A tryptophan on one of the target's helices sits in the middle of this binding site, its broad indole ring ringed by polar and charged neighbours. The target is a restriction system protein Mrr-like N-terminal domain-containing protein from Actinomycetes, and the binder is a 121-residue nanobody. All structures and binding effects described here are computed, and none is measured.

Target sequence: MVGKEVLKQWLVEALSELGGSAHHVRIAERIWAVHEGELRAAGDLFYTWQYDLRWAAQLLRNEGYLQKIDGRSKGIWNLTEAGRMSSSVSATEAIHIEGHVE

Starting nanobody: QVQLQESGGGLVQPGGSLRLSCAASGRIDGPYVMSWFRQAPGKEREFVAVALSGGDRAFYADSVQGRFTVSRDDAKNTVYLQMNSLKPEDTAVYYCAIIDIDDYDPEPKYWGQGTQVTVSA

A model of the two together, with the target as the first chain:
């Protein structure tokens, strides 16, 4: 069963597939398109995942993978250069490393 | 007018504990959550924790997960941050914030003045 901890990975994955910049509704639509089955089997997360996604984004901002909110492009989320590089080269390595250090 | 007042900061040795409090006063329109941020010298302000829906659910920065616990007393409009196993890298000014959840982006709307936490041997 997946929990909210996967949302950081799924967010980076979805945003990368959308070109690194997208409105959060497009990101959520892409996550659903790819992970619907996992979400339907996730218990409470099935009902909370879009709410939880905003906090997963905040964690990515702390880590430098998502740009900080600047108030000008409401609802638009942007990968940083580090986030773009992580998704194209290091996505598998980042998952490997995060799974190791937990 | 919304005002946030933090308390509980101080000097503590590594491995020690502190409990921060932040009380909100004034009229707050619409649904909101209370959150903690911190800013270490020379660094950008970063998210620490958010108490969701009466404190049953929370999100934590990876650097504090398992060591910090955020909670909220709805009757007092007060959020708490229990900080255990403190490390020198936790040294920062800690800010309480209110985030209006009508807006999907979790941008803080109101900030406290901050309370200094210093962790040193």
């Amino acid at each position: 069963m997946v929990g909210k901890e996967v949302l950081k990975q799924w967010l980076v994955e979805a945003l990368s597939e959308l070109g690194g910049s997208a409105h959060h509704v497009r990101i959520a639509e892409r996550i659903w398109a790819v992970h619907e089955g996992e979400l339907r089997a996730a218990g409470d997360l099935f009902y909370t995942w879009q709410y939880d996604l905003r906090w997963a984004a905040q964690l990515l901002r702390n880590e430098g993978y998502l740009q900080k909110i600047d108030g000008r492009s409401k609802g638009i989320w942007n990968l940083t250069e580090a986030g773009r590089m992580s998704s194209s080269v290091s996505a598998t390595e980042a998952i490997h490393i995060e799974g190791h250090v937990e | 007018q919304v005002q946030l007042q933090e308390s509980g900061g101080g000097l503590v040795q590594p491995g020690g504990s502190l409990r921060l409090s932040c009380a909100a006063s004034g009229r707050i329109d619409g649904p909101y959550v209370m959150s903690w941020f911190r800013q270490a010298p020379g660094k950008e302000r970063e998210f620490v924790a958010v108490a969701l829906s009466g404190g049953d659910r929370a999100f934590y920065a990876d650097s504090v997960q398992g060591r910090f616990t955020v909670s909220r007393d709805d009757a007092k409009n007060t959020v708490y941050l229990q900080m255990n196993s403190l490390k020198p890298e936790d040294t920062a000014v800690y800010y309480c914030a209110i985030i209006d959840i009508d807006d999907y982006d979790p941008e803080p709307k109101y900030w406290g003045q901050g309370t200094q936490v210093t962790v040193s041997a």

Numbering is sequential along each chain, with no antibody scheme. Mutations always refer to the binder. Each trial is made on, and compared with, the best design so far, called the incumbent.

## Trial 1

Q: How would you categorise the predicted effect of V33N/L52Y/F59H on affinity?

A: Strongly affinity-reducing. The binder's Val33, Leu52 and Phe59 all pack against that central tryptophan, the target's Trp55. The variant has no reliable pose, plausibly because more polar side chains make a poorer cover for the indole.

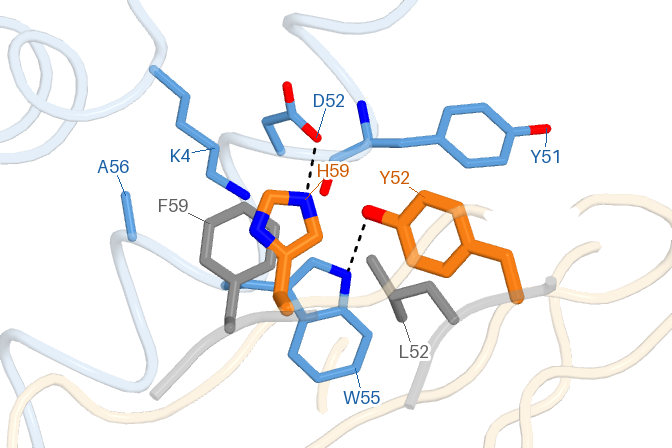
F59H and L52Y near the target's Lys4, Tyr51, Asp52 and Trp55, with old side chains gray, new ones orange and target residues blue. In every panel, a dashed line is a polar contact in that particular model; the text counts only contacts that most of the models share.

## Trial 2

Q: Where does R57F/Y104T stand against the incumbent in predicted binding?

A: Far behind. The binder's Arg57 forms a salt bridge with the target's Asp52, while its Tyr104 lies against the target's His24, Gln50, Arg54 and Trp77. Phenylalanine lacks the charge and threonine the ring, and either loss could explain why no dependable pose emerges.

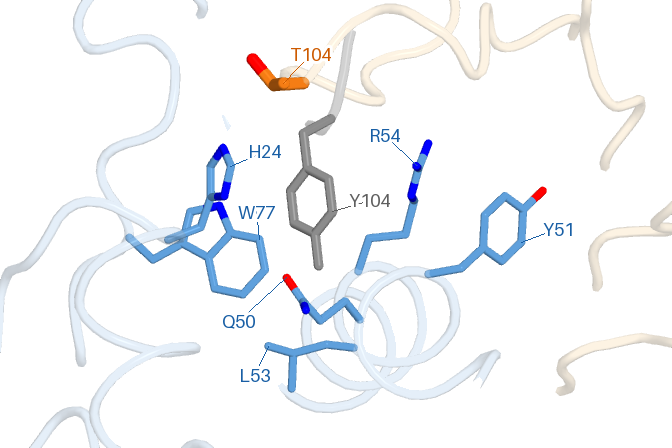
Y104T, overlaid on the earlier pose, near the target's His24, Gln50, Arg54 and Trp77.

## Trial 3

Q: Could Y104N/D105H cost the binder some of its grip?

A: Yes, the predicted grip loosens. The binder's Asp105 hydrogen-bonds to the target's Trp77 and Gly75 backbone. Histidine may not reproduce those bonds, and asparagine offers less surface than Tyr104, though the pose is too uncertain to confirm either idea.

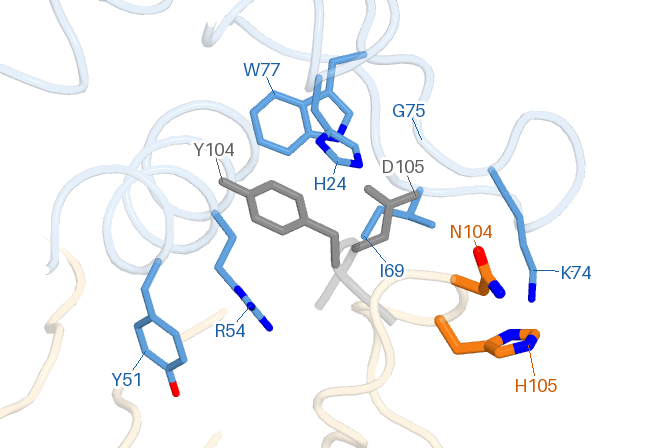
Y104N/D105H, overlaid on the earlier pose, near the target's His24, Arg54, Gly75 and Trp77.

## Trial 4

Q: With R57K/D105M/E107Y, would the binder hold on more firmly?

A: No, it is predicted to hold far less firmly, and its placement is unresolved. Lysine keeps the charge of the binder's Arg57, but methionine is a poor substitute for Asp105's hydrogen-bonding carboxylate. Tyrosine also adds bulk where Glu107 rests on the target's Ile69.

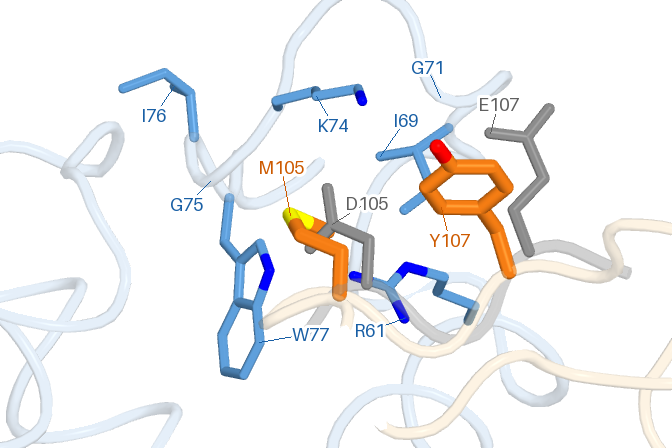
D105M and E107Y near the target's Ile69, Gly75 and Trp77.

## Trial 5

Q: Does D103S/D105E make a better or a worse binder?

A: A much worse one, by prediction, with no trustworthy pose. Serine gives up the salt bridge from the binder's Asp103 to the target's Lys74. Glutamate preserves Asp105's charge, but its extra carbon may misplace the hydrogen bonds.

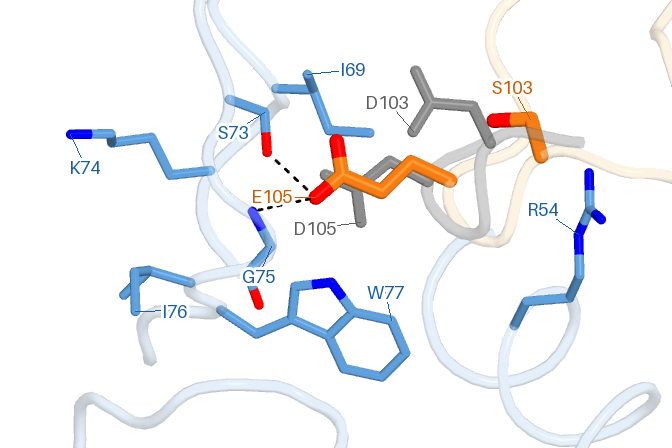
D103S/D105E near the target's Lys74, Gly75 and Trp77.

## Trial 6

Q: Is V33T/L52D/D105Y expected to enhance affinity, reduce it or leave it alone?

A: To reduce it sharply. The binder's Val33 and Leu52, both against the target's Trp55, become polar and charged respectively, and a bulky ring replaces Asp105. Burying a carboxylate beside an indole is probably costly, but there is no credible pose to inspect.

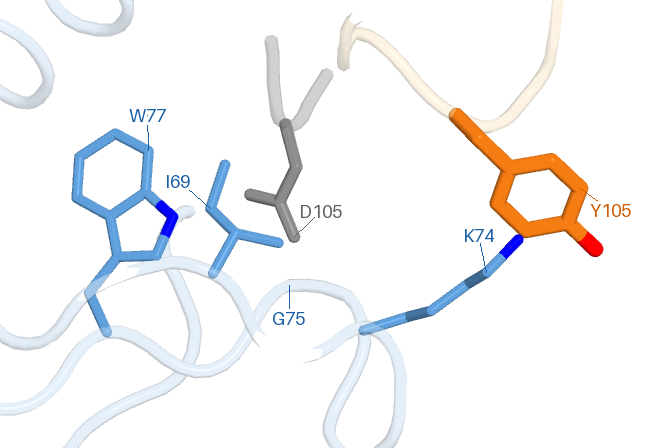
D105Y, overlaid on the earlier pose, near the target's Ile69, Gly75 and Trp77.

## Trial 7

Q: Where does F59D/D105K/P106V place relative to the incumbent?

A: Far behind in predicted binding, without a settled pose. The binder's Phe59 packs on the target's Lys4, Asp52 and Trp55, so aspartate there could meet a like charge. Lysine reverses Asp105's charge, and valine removes the rigid Pro106 from the target's Trp55, Gln58 and Ile69.

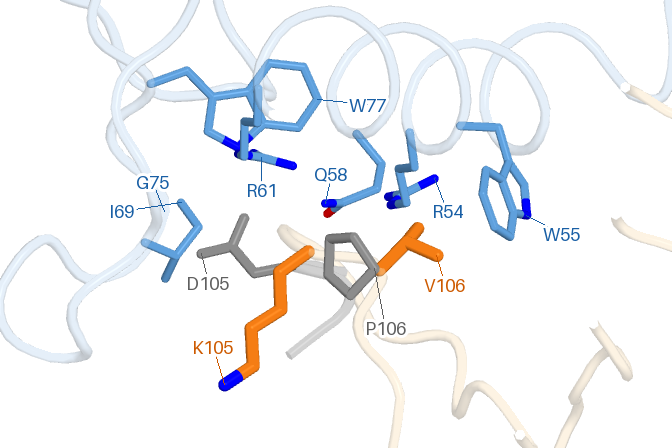
P106V and D105K near the target's Trp55, Gln58, Ile69 and Trp77.

## Trial 8

Q: Might V50L/A58D/Y104A weaken the binder's grip?

A: Yes, the modelled grip loosens greatly, and no reliable pose remains. Alanine strips away the binder's Tyr104 ring, and leucine may crowd the spot where Val50 meets the target's Trp55. The binder's Ala58 bonds to the target's Lys4 through its backbone, which aspartate could in principle still do.

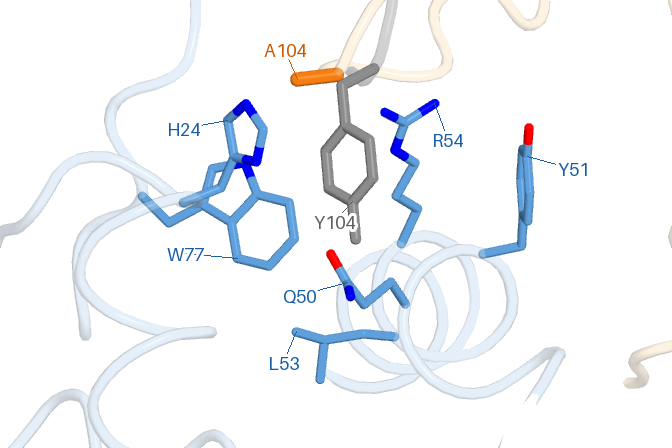
Y104A near the target's His24, Gln50, Arg54 and Trp77.

## Trial 9

Q: Would I99F/P106Q give a firmer hold?

A: No, the predicted hold is about as firm as before. The binder's Phe99 touches the target's Trp55 as isoleucine did, while Gln106 trades proline's contacts for the target's Arg54. The binder gains packing from Phe47 to Trp55 and a backbone bond from Ile101 to Arg54, but loses Asp103's salt bridge and some Tyr104 contacts. These changes may cancel.

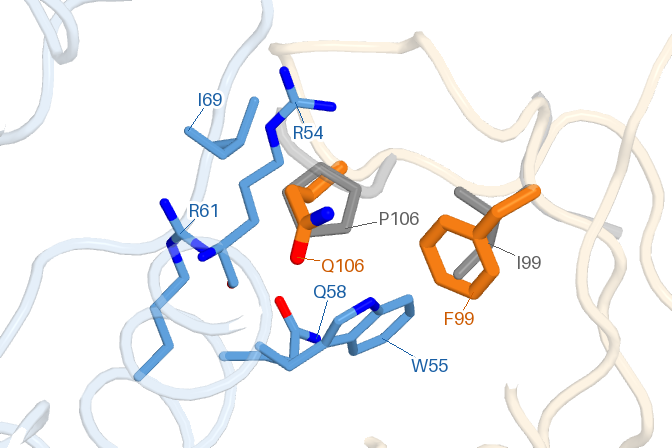
P106Q and I99F near the target's Arg54, Trp55 and Gln58.

## Trial 10

Q: Is the binder better or worse with P106F/E107D?

A: Better, by prediction, and this becomes the incumbent. The binder's Phe106 packs on the target's Tyr51, Arg54 and Trp55, and its backbone hydrogen-bonds to the target's Gln58. Asp107 keeps the contact with the target's Ile69, and framework Glu44 now meets the target's Lys68. A large hydrophobic side chain plausibly fills this patch better than proline, though neither mutation is tested alone.

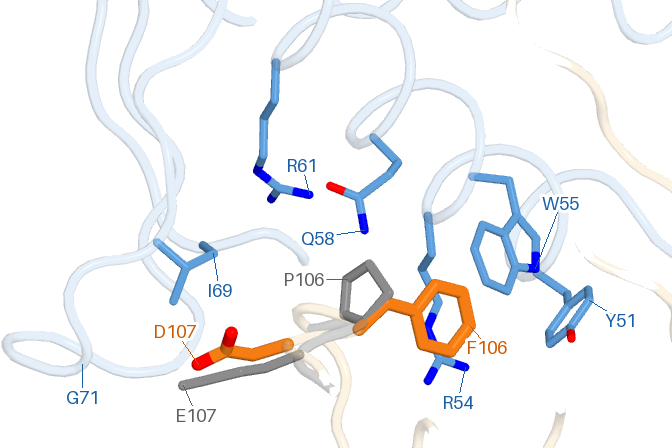
P106F/E107D near the target's Tyr51, Arg54, Trp55, Gln58 and Ile69.

## Trial 11

Q: How would you classify the computed effect of V50F/I99S/D103W on affinity?

A: Strongly affinity-reducing, with the pose left uncertain. Beside the target's Trp55, the binder's Val50 grows while Ile99 shrinks and turns polar, which may spoil the fit. Tryptophan could also disturb the loop where Asp103 now makes a backbone bond to the target's Arg54.

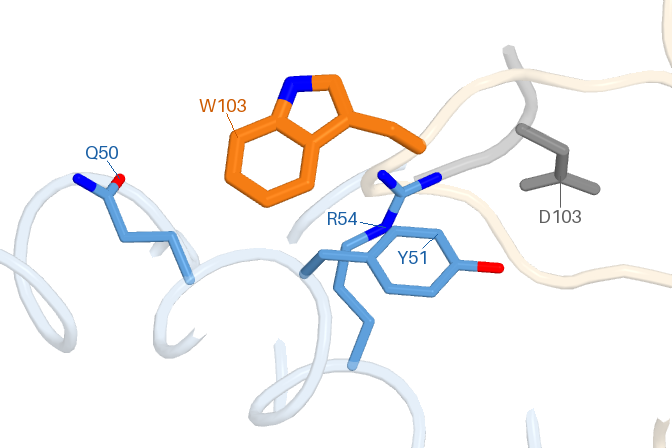
D103W, overlaid on the earlier pose, near the target's Gln50, Tyr51 and Arg54.

## Trial 12

Q: Is D105T/F106I ahead of the incumbent, behind it or level?

A: Far behind in predicted binding, and it cannot be placed with confidence. Threonine lacks the charge with which the binder's Asp105 meets the target's Gly75 and Trp77. Isoleucine stays hydrophobic, but branches close to the backbone and may not follow Phe106 onto the helix.

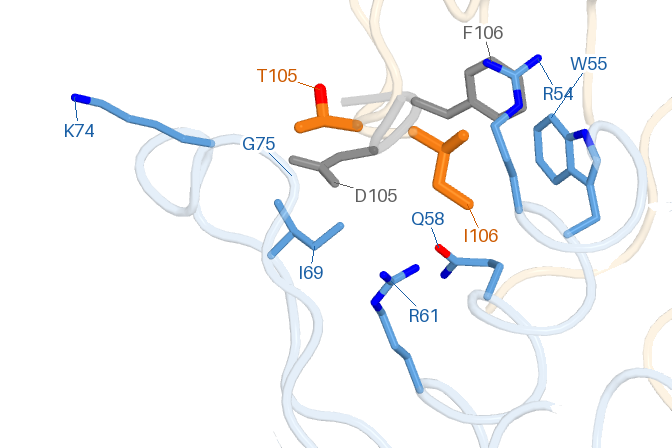
F106I and D105T near the target's Arg54, Trp55, Gln58 and Gly75.

## Trial 13

Q: Could L52R/D103P/D107S loosen the grip?

A: Yes, the predicted grip is far looser, with no dependable pose. Arginine brings charge to where the binder's Leu52 packs on the target's Tyr51, and serine shortens Asp107 beside the target's Ile69. Proline restricts the backbone and may disrupt Asp103's bond to the target's Arg54.

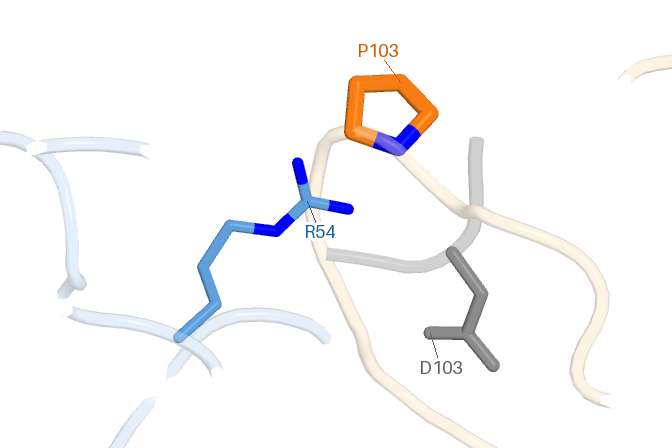
D103P, overlaid on the earlier pose, near the target's Arg54.

## Trial 14

Q: Would the binder hold more firmly with V50H/F59S/F106Y?

A: No, far less firmly in the model. The binder's His50 and Ser59 still touch the target's Trp55, but serine loses phenylalanine's packing on the target's Lys4 and Asp52. The binder's Tyr106 only grazes the target's Trp55 and Gln58, and its backbone bond is gone. These losses probably outweigh small gains elsewhere.

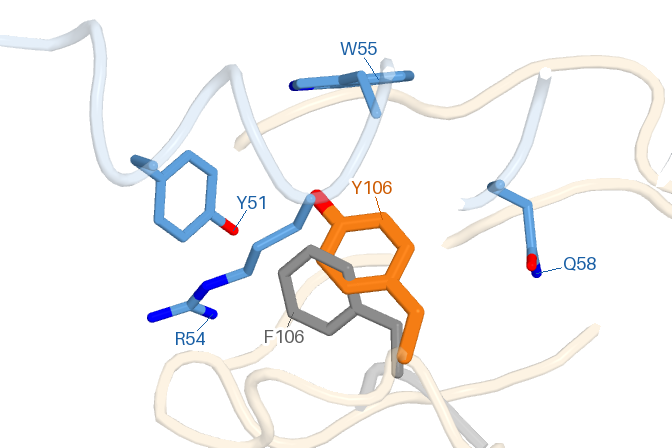
F106Y near the target's Tyr51, Arg54, Trp55 and Gln58.

## Trial 15

Q: Does F106Q/D107M make the binder better or worse?

A: Neither, as predicted binding stays comparable. The binder's Gln106 loses the target's Tyr51 but keeps Arg54, Trp55 and the backbone bond to Gln58, while Met107 still rests on the target's Ile69. A ring at binder position 106 thus seems optional.

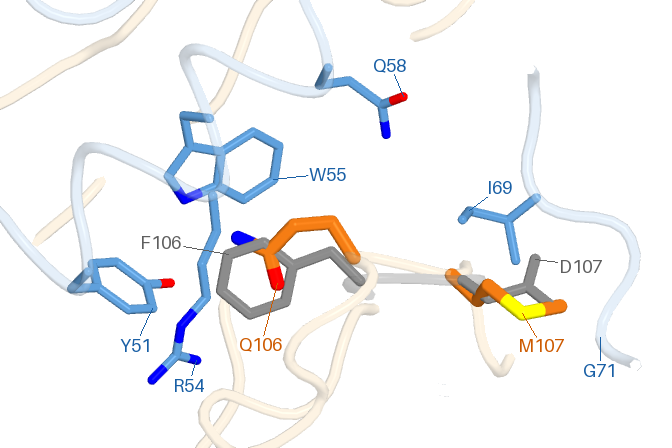
F106Q/D107M near the target's Arg54, Trp55, Gln58 and Ile69.

## Trial 16

Q: Which way does D102V/D103P/D107K move predicted affinity?

A: Steeply down, with no credible pose. The binder's Asp102 only brushes the target's Arg54, Asp103 bonds to it through the backbone, and Asp107 touches the target's Ile69. Removing these negative charges beside a largely basic surface could hurt, as could proline's constraint on the loop.

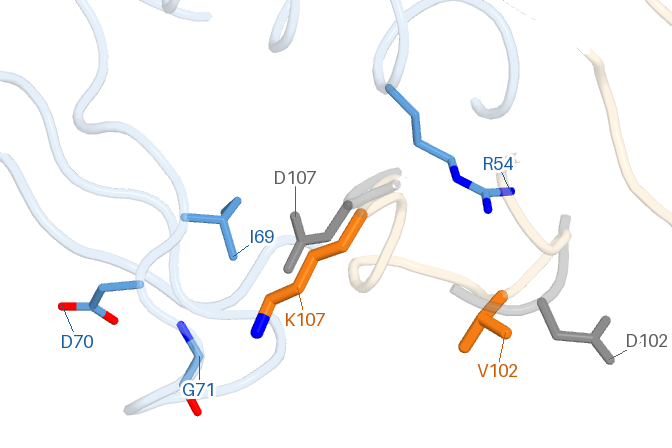
D107K and D102V, overlaid on the earlier pose, near the target's Arg54, Ile69 and Asp70.

## Trial 17

Q: Where does A58T/Y104W/F106L stand against the incumbent?

A: Ahead in predicted binding, and it is carried forward. The binder's Tyr104 has been packing on the target's His24 and Arg54, and Trp104 extends this to Gln50 and Tyr51, though without the backbone bond to Arg54. Leu106 covers the target's Arg54, Trp55 and Gln58 and keeps its backbone bond, as the binder's Thr58 does with the target's Lys4. The wider ring may help, but the mutations share the credit.

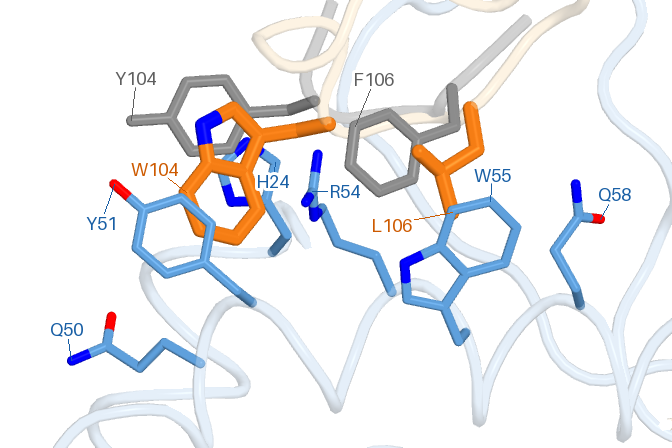
Y104W and F106L near the target's His24, Gln50, Tyr51, Arg54, Trp55 and Gln58.

## Trial 18

Q: Could V50S/I99H cost some grip?

A: Yes, the predicted grip loosens. The binder's Ser50 still touches the target's Trp55, and His99 meets it more fully than isoleucine did. However, the binder's Leu52 leaves Trp55, and Trp104 swaps the target's Tyr51 for Trp77. The contacts give no clear cause, although polar groups may suit the indole less well.

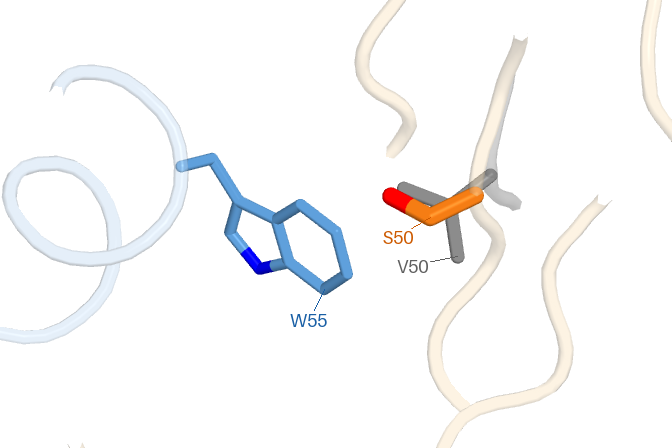
V50S near the target's Trp55.

## Trial 19

Q: With I99Y/W104S, would the hold be firmer?

A: No, it is predicted to be less firm. The binder's Tyr99 packs on the target's Trp55 and hydrogen-bonds to Gln58. Ser104 bonds to the target's His24 but gives up Gln50, Tyr51 and Arg54, and the new hydrogen bonds apparently cannot repay the lost packing.

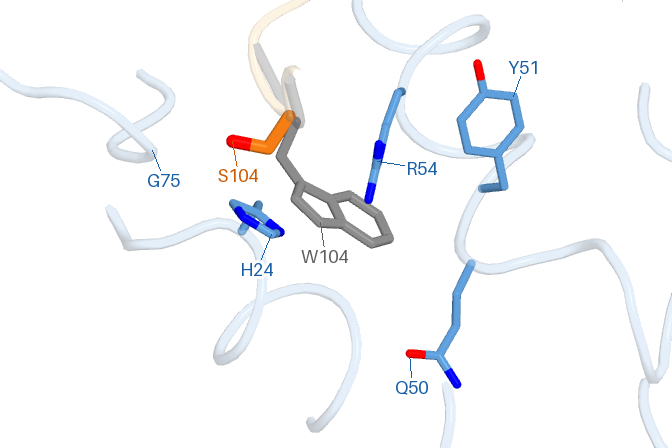
W104S near the target's His24, Gln50, Tyr51 and Arg54.

## What the target wants

The best design comes from trial 17 and carries A58T/Y104W/P106L/E107D relative to the start. It is predicted to bind far better than the starting nanobody, with a confidently modelled interface.

Final nanobody: QVQLQESGGGLVQPGGSLRLSCAASGRIDGPYVMSWFRQAPGKEREFVAVALSGGDRTFYADSVQGRFTVSRDDAKNTVYLQMNSLKPEDTAVYYCAIIDIDDWDLDPKYWGQGTQVTVSA

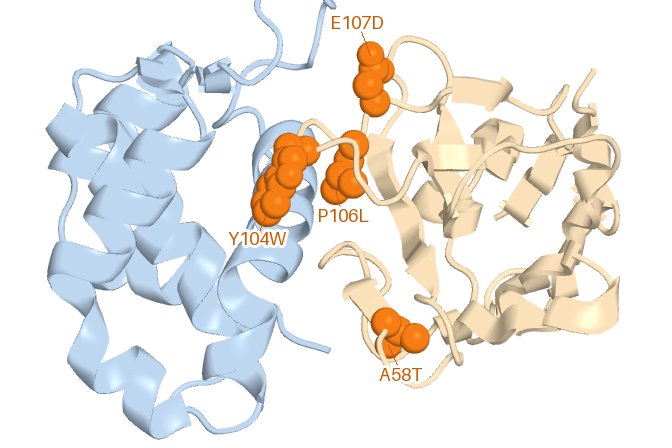
The final complex, with the target pale blue, the binder pale orange and side chains that differ from the start as orange spheres.

Every trial combines mutations, so preferences at single positions are inferences. The predictions favor a hydrophobic cover for the target's Trp55, supplied by the binder's Val33, Phe47, Val50, Leu52 and Phe59. Binder position 104 appears to need a large aromatic against the target's His24, Gln50, Tyr51 and Arg54. At binder position 106, leucine or phenylalanine packs on the target's Arg54 and Trp55 with a backbone bond to Gln58, and glutamine is tolerated.

The predictions also favor keeping the binder's Asp105 for its bonds to the target's Gly75 and Trp77, since every variant replacing it loses a reliable pose, even with glutamate. The final design retains salt bridges from the binder's Arg57 and Asp62 to the target's Asp52 and Lys8 respectively, while binder position 107 seems more forgiving. The changes to avoid, by prediction, are polar replacements at binder positions 33, 50, 52 and 59, proline at 103 and a small side chain at 104.